Nanobody mutations against a cupin type-2 domain

A lysine, set on a strand among acidic and hydrophobic neighbours, marked the site studied here on a cupin type-2 domain-containing protein. The binder was a 118-residue nanobody. The structures and outcomes below are all computed predictions, with no affinity measurements behind them.

Target sequence: MVKNLFSAIPAKLEQEAFNSLLEHNAVKIERIVSEGHTSPESGWYDQDLHEWVLIIQGEGHLEFEDGRIEKMKAGDHLNIPARVKHKVCWTDPNQKTIWLAVFYQD

Starting nanobody: QVQLVETGGGLVQAGGSLRLSCATSGFPFIIKNMGWYRQAPGKERELVASIRHLGRTNYADSVKGRFTISRDNAKNTISLEMNSLKPDDTAVYYCNIVDDDGEPGENWGQGTQVTVSS

The predicted pose of the binder on its target:
Amino acid sequence: MVKNLFSAIPAKLEQEAFNSLLEHNAVKIERIVSEGHTSPESGWYDQDLHEWVLIIQGEGHLEFEDGRIEKMKAGDHLNIPARVKHKVCWTDPNQKTIWLAVFYQD
Amino acid sequence: QVQLVETGGGLVQAGGSLRLSCATSGFPFIIKNMGWYRQAPGKERELVASIRHLGRTNYADSVKGRFTISRDNAKNTISLEMNSLKPDDTAVYYCNIVDDDGEPGENWGQGTQVTVSS
């Protein structure tokens, strides 16, 4: 059945919304929707899975432990290797930002 | 085949602590959201805590500040640290593979009994 990434998005988001789109051995595909939300200030994502992330709509900024900022807008994608510390430091508060994340292992 | 094996239950006095553990096998643990459910006599199973695949947690209001869920991807386990236990926490505790909303999947273990005496 064909599904659409723009459907079933709540009008109000108290925090980021996460929806699993595909789960299979070694791979998970997830939709993430932000609207001004950021990662908690006191922590980094430090994950065992590689993450390939694409912005379908909107804009978001990723911060890495070494101080690098990657500013991403619609059409941009990035691979974050496992154990590379990162966080979302900004998302556009004036629109829904839709991320597509693919988590995978070697 | 999916296996979920809960351990760590027991009898404890009110105000005491217990740590539950859930050993898992037969599925790709690292990508799954996991949770703890409990069922008291005469009541429906209820979600106690959940942990997403990347570590974000959620807790039922009745246990916030007292219980802590954690996961160990190297061992394919989740744990529930239970502090300041109350008689109302008496139940059989089950781990489960949960969806994005914390709703339970089809596979249940035998559970582990927690009994809190006054």

Numbering runs sequentially along each chain and follows no antibody scheme. The lysine was the target's Lys28, with Glu23, Glu30, Phe18 and Phe103 on strands of the same site and Tyr45, Gln47 and Leu49 in an adjoining loop. Each mutant was made from, and compared with, the best nanobody so far, called the incumbent.

Mutant 1. D100S changed CDR3 Asp100, which lay against the target's Asn19 and Ser20, hydrogen-bonded to the Ser20 backbone and sat near the like-charged Glu30. The mutant was expected to be a weaker binder. It could not be placed confidently on the target. Serine removed the possible repulsion, but the longer carboxylate may have been needed to reach the backbone.

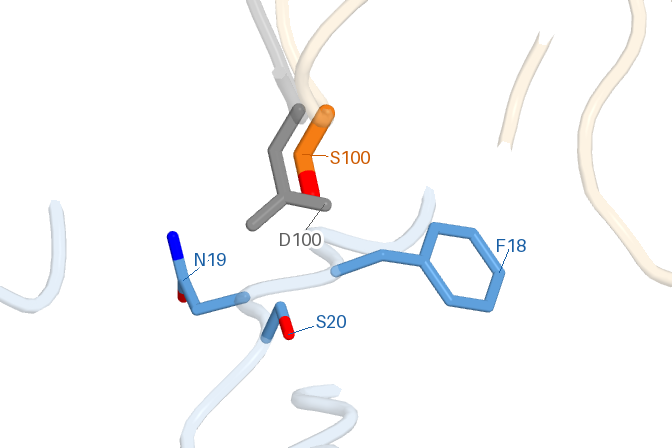
D100S beside the target's Phe18, Asn19 and Ser20, with the old side chain in gray, the new one in orange and target residues in blue. Dashes in these pictures mark polar contacts in a single prediction; some don't hold up in repeat predictions, and the text doesn't count them.

Mutant 2. H53E+D100T replaced Asp100 together with CDR2 His53, which rested on the target's Lys28 and Phe103 and hydrogen-bonded to its Glu30. A much weaker binder was expected, and no reliable pose emerged. Glutamate could in principle pair with the target's Lys28, but it would also face Glu30. The cost could not be divided between the two mutations.

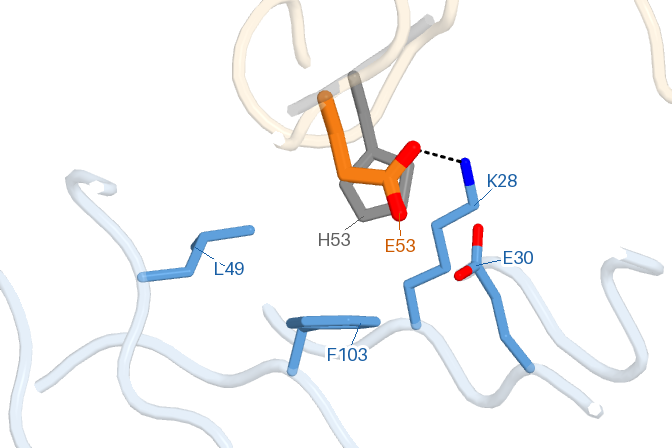
H53E with the target's Lys28, Glu30, Leu49 and Phe103.

Mutant 3. I30T+D100H altered CDR1 Ile30, which touched the target's Asp48 and Leu49, and Asp100, the partner of the target's Ser20 backbone. This pair was expected to bind far more weakly. Its position on the target was uncertain. Threonine offers less hydrophobic surface than isoleucine and histidine is a poor mimic of a carboxylate, so either could have contributed.

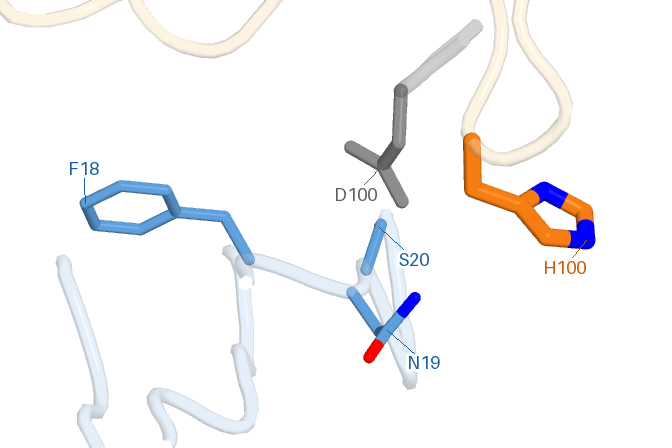
D100H, overlaid on the incumbent's pose, with the target's Phe18, Asn19 and Ser20.

Mutant 4. H53A removed the ring that contacted the target's Lys28, Glu30 and Phe103. The expected result was a far weaker binder, with no dependable binding geometry. As a lone mutation, it showed that the prediction leaned heavily on His53, probably because a methyl group could neither fill the space nor form a hydrogen bond.

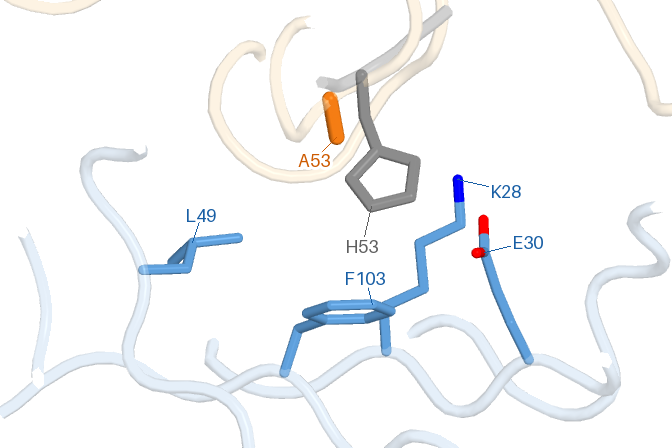
H53A among the target's Lys28, Glu30, Leu49 and Phe103.

Mutant 5. I31K+K32Y changed adjacent CDR1 residues. Ile31 had nestled against the target's Glu23, Val27 and Lys28, with a backbone hydrogen bond to Lys28, while Lys32 had formed a salt bridge with Glu23. Binding was expected to be much weaker, and the complex could not be modelled with confidence. Plausibly, a positive charge was unwelcome beside the target's Lys28, and tyrosine could not replace the ion pair.

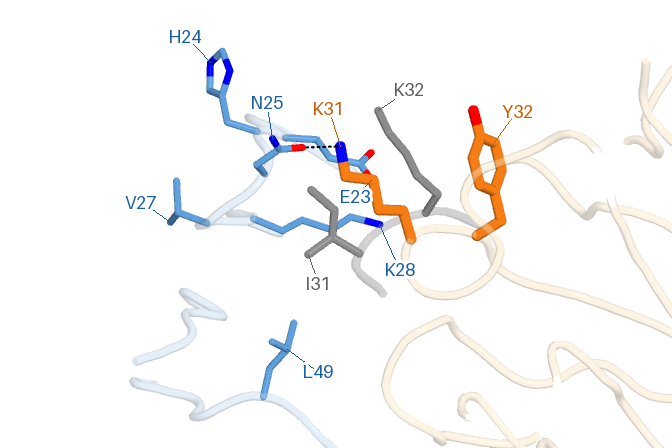
I31K+K32Y near the target's Glu23, Val27, Lys28 and Leu49.

Mutant 6. I31Y+R52P replaced Ile31, from its seat on the target's Glu23, Val27 and Lys28, and CDR2 Arg52. That arginine leaned on the target's Phe18 and paired with Glu30, though it also came close to the positive Lys28. The mutant was expected to be a far weaker binder. No trustworthy pose was found. A rigid tyrosine ring may have fitted poorly, while proline would remove the salt bridge and could distort CDR2.

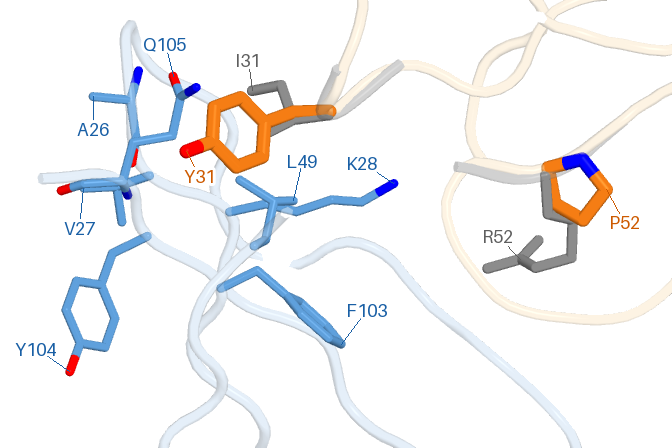
I31Y+R52P, overlaid on the incumbent's pose, with target residues including Val27, Lys28, Leu49 and Phe103.

Mutant 7. H53M put a flexible, nonpolar chain in place of the ring that met the target's Lys28, Phe103 and Glu30. Much weaker binding was expected. The model did not settle on a placement. Methionine is close to histidine in size, which suggested that filling the space was not enough without the flat shape or polar nitrogens.

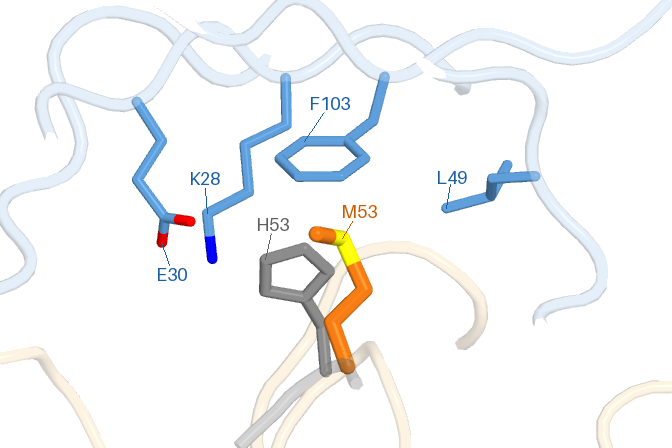
H53M with the target's Lys28, Glu30, Leu49 and Phe103.

Mutant 8. H53Y exchanged the same histidine, hydrogen-bonded to the target's Glu30, for a larger aromatic residue. It was expected to be a weaker binder, although by less than the alanine and methionine mutants. Its pose was also uncertain. A ring may have preserved some of the fit against the target's Lys28 and Phe103, but tyrosine carries its polar group much farther out.

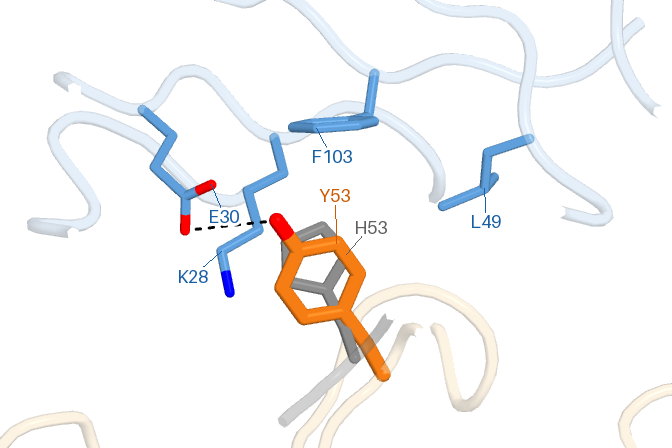
H53Y next to the target's Lys28, Glu30, Leu49 and Phe103.

Mutant 9. R56T shortened CDR2 Arg56, which hydrogen-bonded to the target's Gln15. Expected binding was about the same, and the starting design remained the incumbent. Thr56 made no lasting contact, and the binder's Arg52 no longer sat close to the target's Lys28. The bond to Gln15 was apparently worth little, or its loss was offset by reduced repulsion.

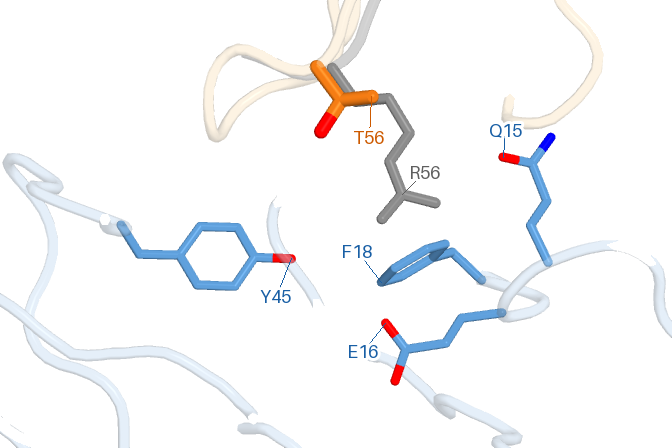
R56T with the target's Gln15, Glu16, Phe18 and Tyr45.

Mutant 10. L54M+R56G changed CDR2 Leu54, which lay on the target's Gln47 and Phe103, along with Arg56, the partner of the target's Gln15. The mutant was expected to be a stronger binder and became the incumbent. Met54 kept both contacts and also reached the target's Tyr45. Gly56 had no persistent partner, and the binder's Arg52 again lost its proximity to the target's Lys28. Wider hydrophobic contact was a likely source of the gain, though glycine might also have helped the loop adjust.

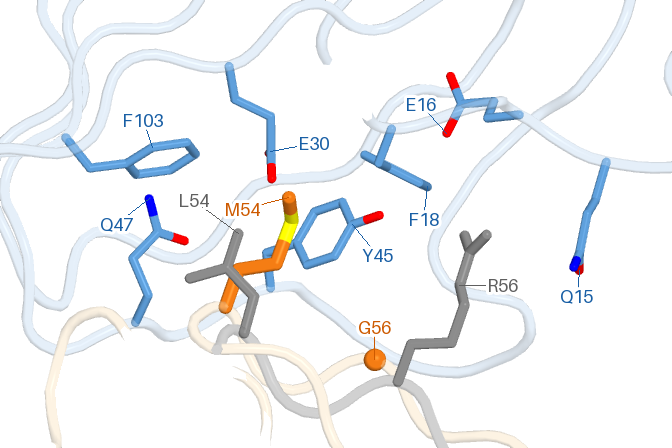
L54M+R56G with target residues including Gln15, Tyr45, Gln47 and Phe103.

Mutant 11. N33R+R52Q replaced CDR1 Asn33, which only grazed the target's Lys28, and Arg52, which in this incumbent rested on the target's Phe18. A weaker binder was expected. Arg33 found no steady partner, and Gln52 only brushed Phe18. The binder's His53 switched its hydrogen bond from the target's Glu30 to Lys28, and its Ile31 gained contact with the target's Leu49. Losing the broad face of arginine against an aromatic ring may have been costly, but the added charge at position 33 could also have mattered.

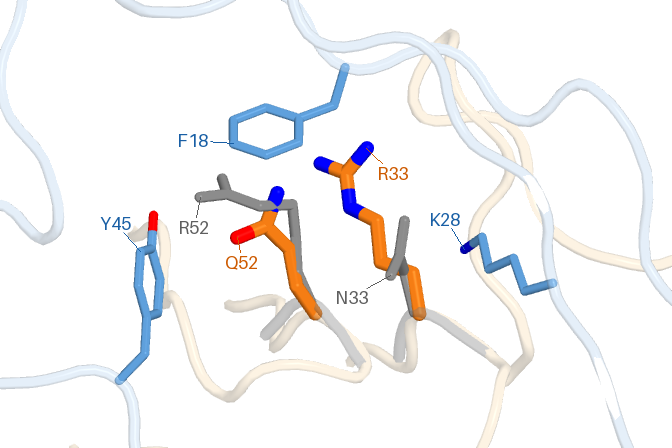
N33R+R52Q near the target's Phe18, Lys28 and Tyr45.

Mutant 12. K32Y+R52A removed Lys32, salt-bridged to the target's Glu23, and Arg52, which covered the target's Phe18. The pair was expected to make a much weaker binder. No convincing pose was obtained. Losing an ion pair in CDR1 and a packing contact in CDR2 probably loosened both loops, although neither mutation was tested alone.

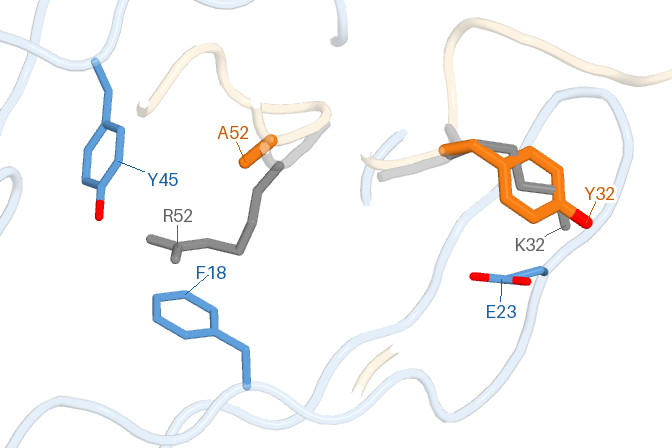
K32Y+R52A with the target's Phe18, Glu23 and Tyr45.

Mutant 13. M54V+G56R shortened Met54, which touched the target's Tyr45, Gln47 and Phe103, and restored arginine where Gly56 had no stable contact. Stronger binding was expected, and this mutant took over as incumbent. Val54 held the same partners, while Arg56 skimmed the target's Gln15, Glu16, Phe18 and Tyr45. The binder's His53 lost its hydrogen bond to the target's Glu30. The design now differed from the start only by L54V, so valine was favored over leucine, perhaps because a compact, branched side chain seated more closely on the aromatic rings.

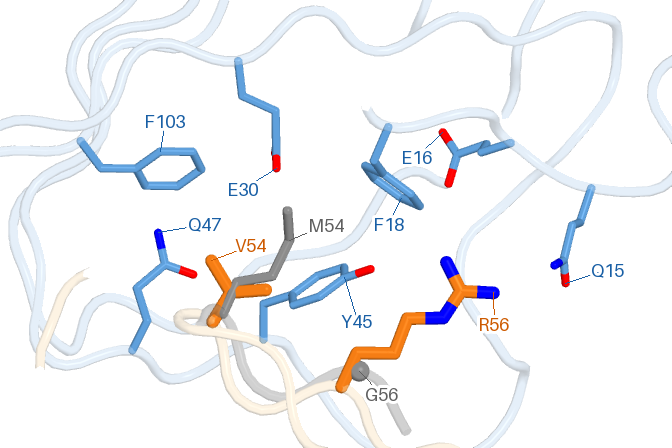
M54V+G56R with target residues including Glu16, Phe18, Tyr45, Gln47 and Phe103.

Mutant 14. I31M changed Ile31, which by now contacted the target's Glu23, Ala26, Lys28 and Leu49 and kept its backbone hydrogen bond to Lys28. This mutant was expected to be a stronger binder, and it was carried forward. Met31 retained all of those contacts and added the target's Val27. The binder's Lys32 now also packed against the target's Glu23, while its Ile30 left the target's Gln105. An unbranched, flexible chain probably followed this surface better than isoleucine did.

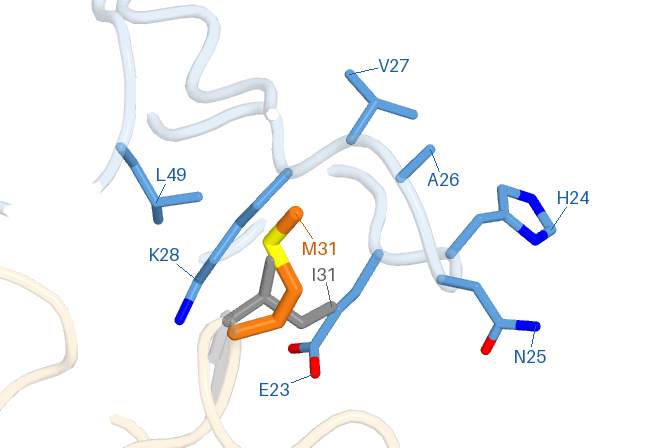
I31M with target residues including Glu23, Ala26, Val27, Lys28 and Leu49.

Mutant 15. I30V+H53F trimmed Ile30, which sat on the target's Leu49, and replaced His53, which now hydrogen-bonded to the target's Lys28 and lay against Lys28 and Phe103. The combination was expected to bind more weakly. Val30 still reached Leu49. Phe53 touched the target's Lys28, Glu30, Leu49 and Phe103 but formed no hydrogen bond. A nonpolar ring between charged residues was a plausible liability, in keeping with the other His53 mutants, though the smaller valine may have shared the cost.

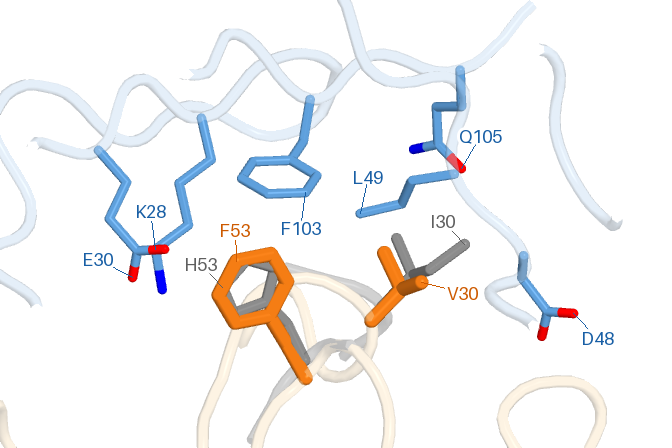
I30V+H53F with target residues including Lys28, Glu30, Leu49 and Phe103.

Mutant 16. M31I+V54E reverted Met31, which spanned the target's Glu23, Ala26, Val27, Lys28 and Leu49, and put an acid in place of Val54, which lay on the target's Tyr45, Gln47 and Phe103. A far weaker binder was expected. Ile31 kept only Glu23 and Lys28, including the backbone bond, while Glu54 lost Phe103 and approached the like-charged Glu30. The binder's Lys32 stopped packing against the target's Glu23, and new contacts from its Ile30 to the target's Gln105 and its Arg56 to the target's Tyr45 did not compensate. The reversion undid an earlier gain, and charge in a hydrophobic patch probably deepened the loss.

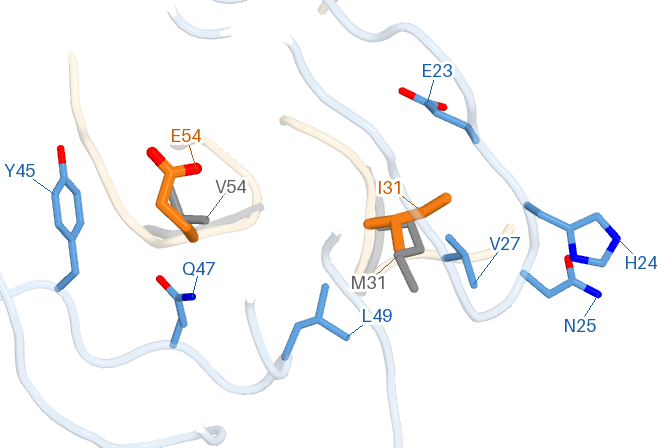
M31I+V54E with target residues including Glu23, Val27, Tyr45, Gln47 and Leu49.

Mutant 17. R56H replaced Arg56, which in this incumbent formed a salt bridge with the target's Glu16. The mutant was expected to bind about equally well, so the incumbent stayed. His56 rested on the target's Pro40 instead. Together with R56T, this suggested a tolerant position whose polar contacts added little.

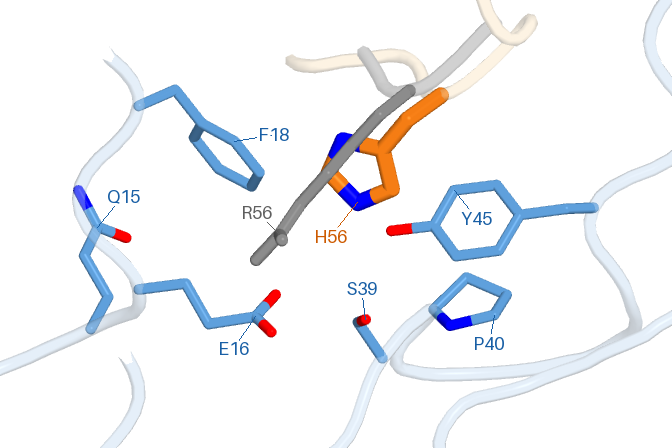
R56H with target residues including Gln15, Glu16, Pro40 and Tyr45.

Mutant 18. M31T+N33E changed Met31, spread over the target's Glu23, Ala26, Val27, Lys28 and Leu49, and Asn33, at the fringe of the target's Lys28. Much weaker binding was expected. Thr31 hydrogen-bonded to Glu23 and kept the backbone bond to Lys28, but lost Ala26, Val27 and Leu49. Glu33 formed no stable pair with the lysine. The binder's Val54 gained a backbone hydrogen bond with the target's Asp46, and framework Asn73 packed against the target's Asp48. These additions apparently could not replace the hydrophobic contact, although N33E may have carried its own penalty.

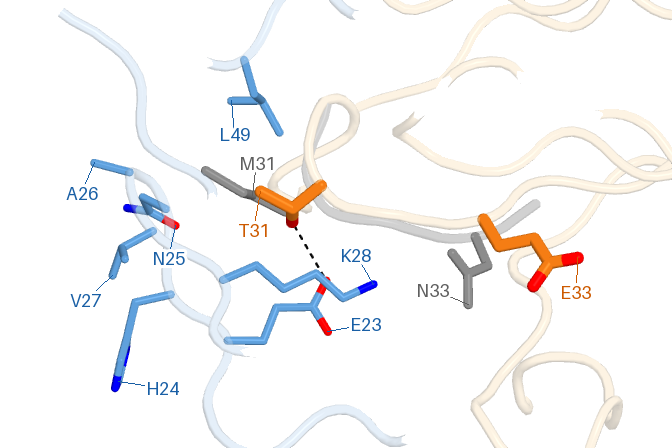
M31T+N33E with target residues including Glu23, Ala26, Val27, Lys28 and Leu49.

The best design overall was mutant 14, which carried I31M+L54V relative to the start. It had a confidently modelled interface and was expected to be a much stronger binder than the starting nanobody.

Final nanobody: QVQLVETGGGLVQAGGSLRLSCATSGFPFIMKNMGWYRQAPGKERELVASIRHVGRTNYADSVKGRFTISRDNAKNTISLEMNSLKPDDTAVYYCNIVDDDGEPGENWGQGTQVTVSS

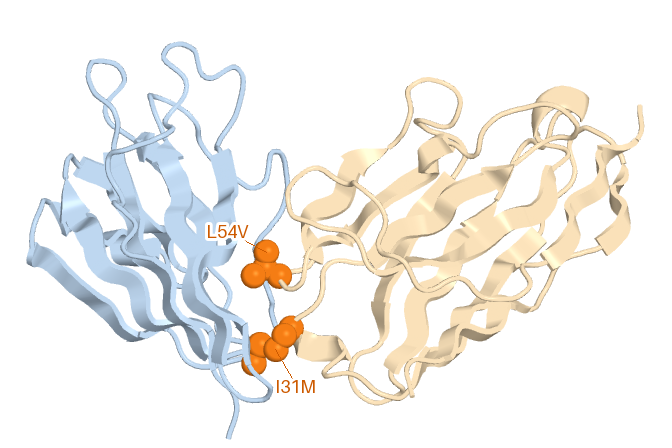
The whole final complex, with the target in pale blue, the binder in pale orange and the side chains that differ from the start as orange spheres.

The predictions favored a binder that surrounded the target's Lys28 with CDR1 and CDR2. Binder position 31 did best with a long, flexible, nonpolar side chain, methionine, covering the target's Ala26, Val27 and Leu49 while its backbone bonded to Lys28. Position 54 favored compact valine against the target's Tyr45, Gln47 and Phe103. Between them, position 53 favored histidine, a small polar ring able to touch the target's Phe103 and hydrogen-bond to Lys28 or Glu30. Every mutant that replaced it fared worse.

Around this core, the predictions favored keeping Asp100 against the target's Ser20 backbone, despite the nearby Glu30. They also supported Lys32 paired with the target's Glu23, Arg52 on the target's Phe18 and Glu30, and Ile30 on the target's Leu49, although these were changed only in double mutants. Position 56 tolerated arginine, threonine or histidine. Judging from paired mutations, the things to avoid were charged, short polar or bulky aromatic residues at position 31, an acid at position 54, and charges at position 33, which found no partner.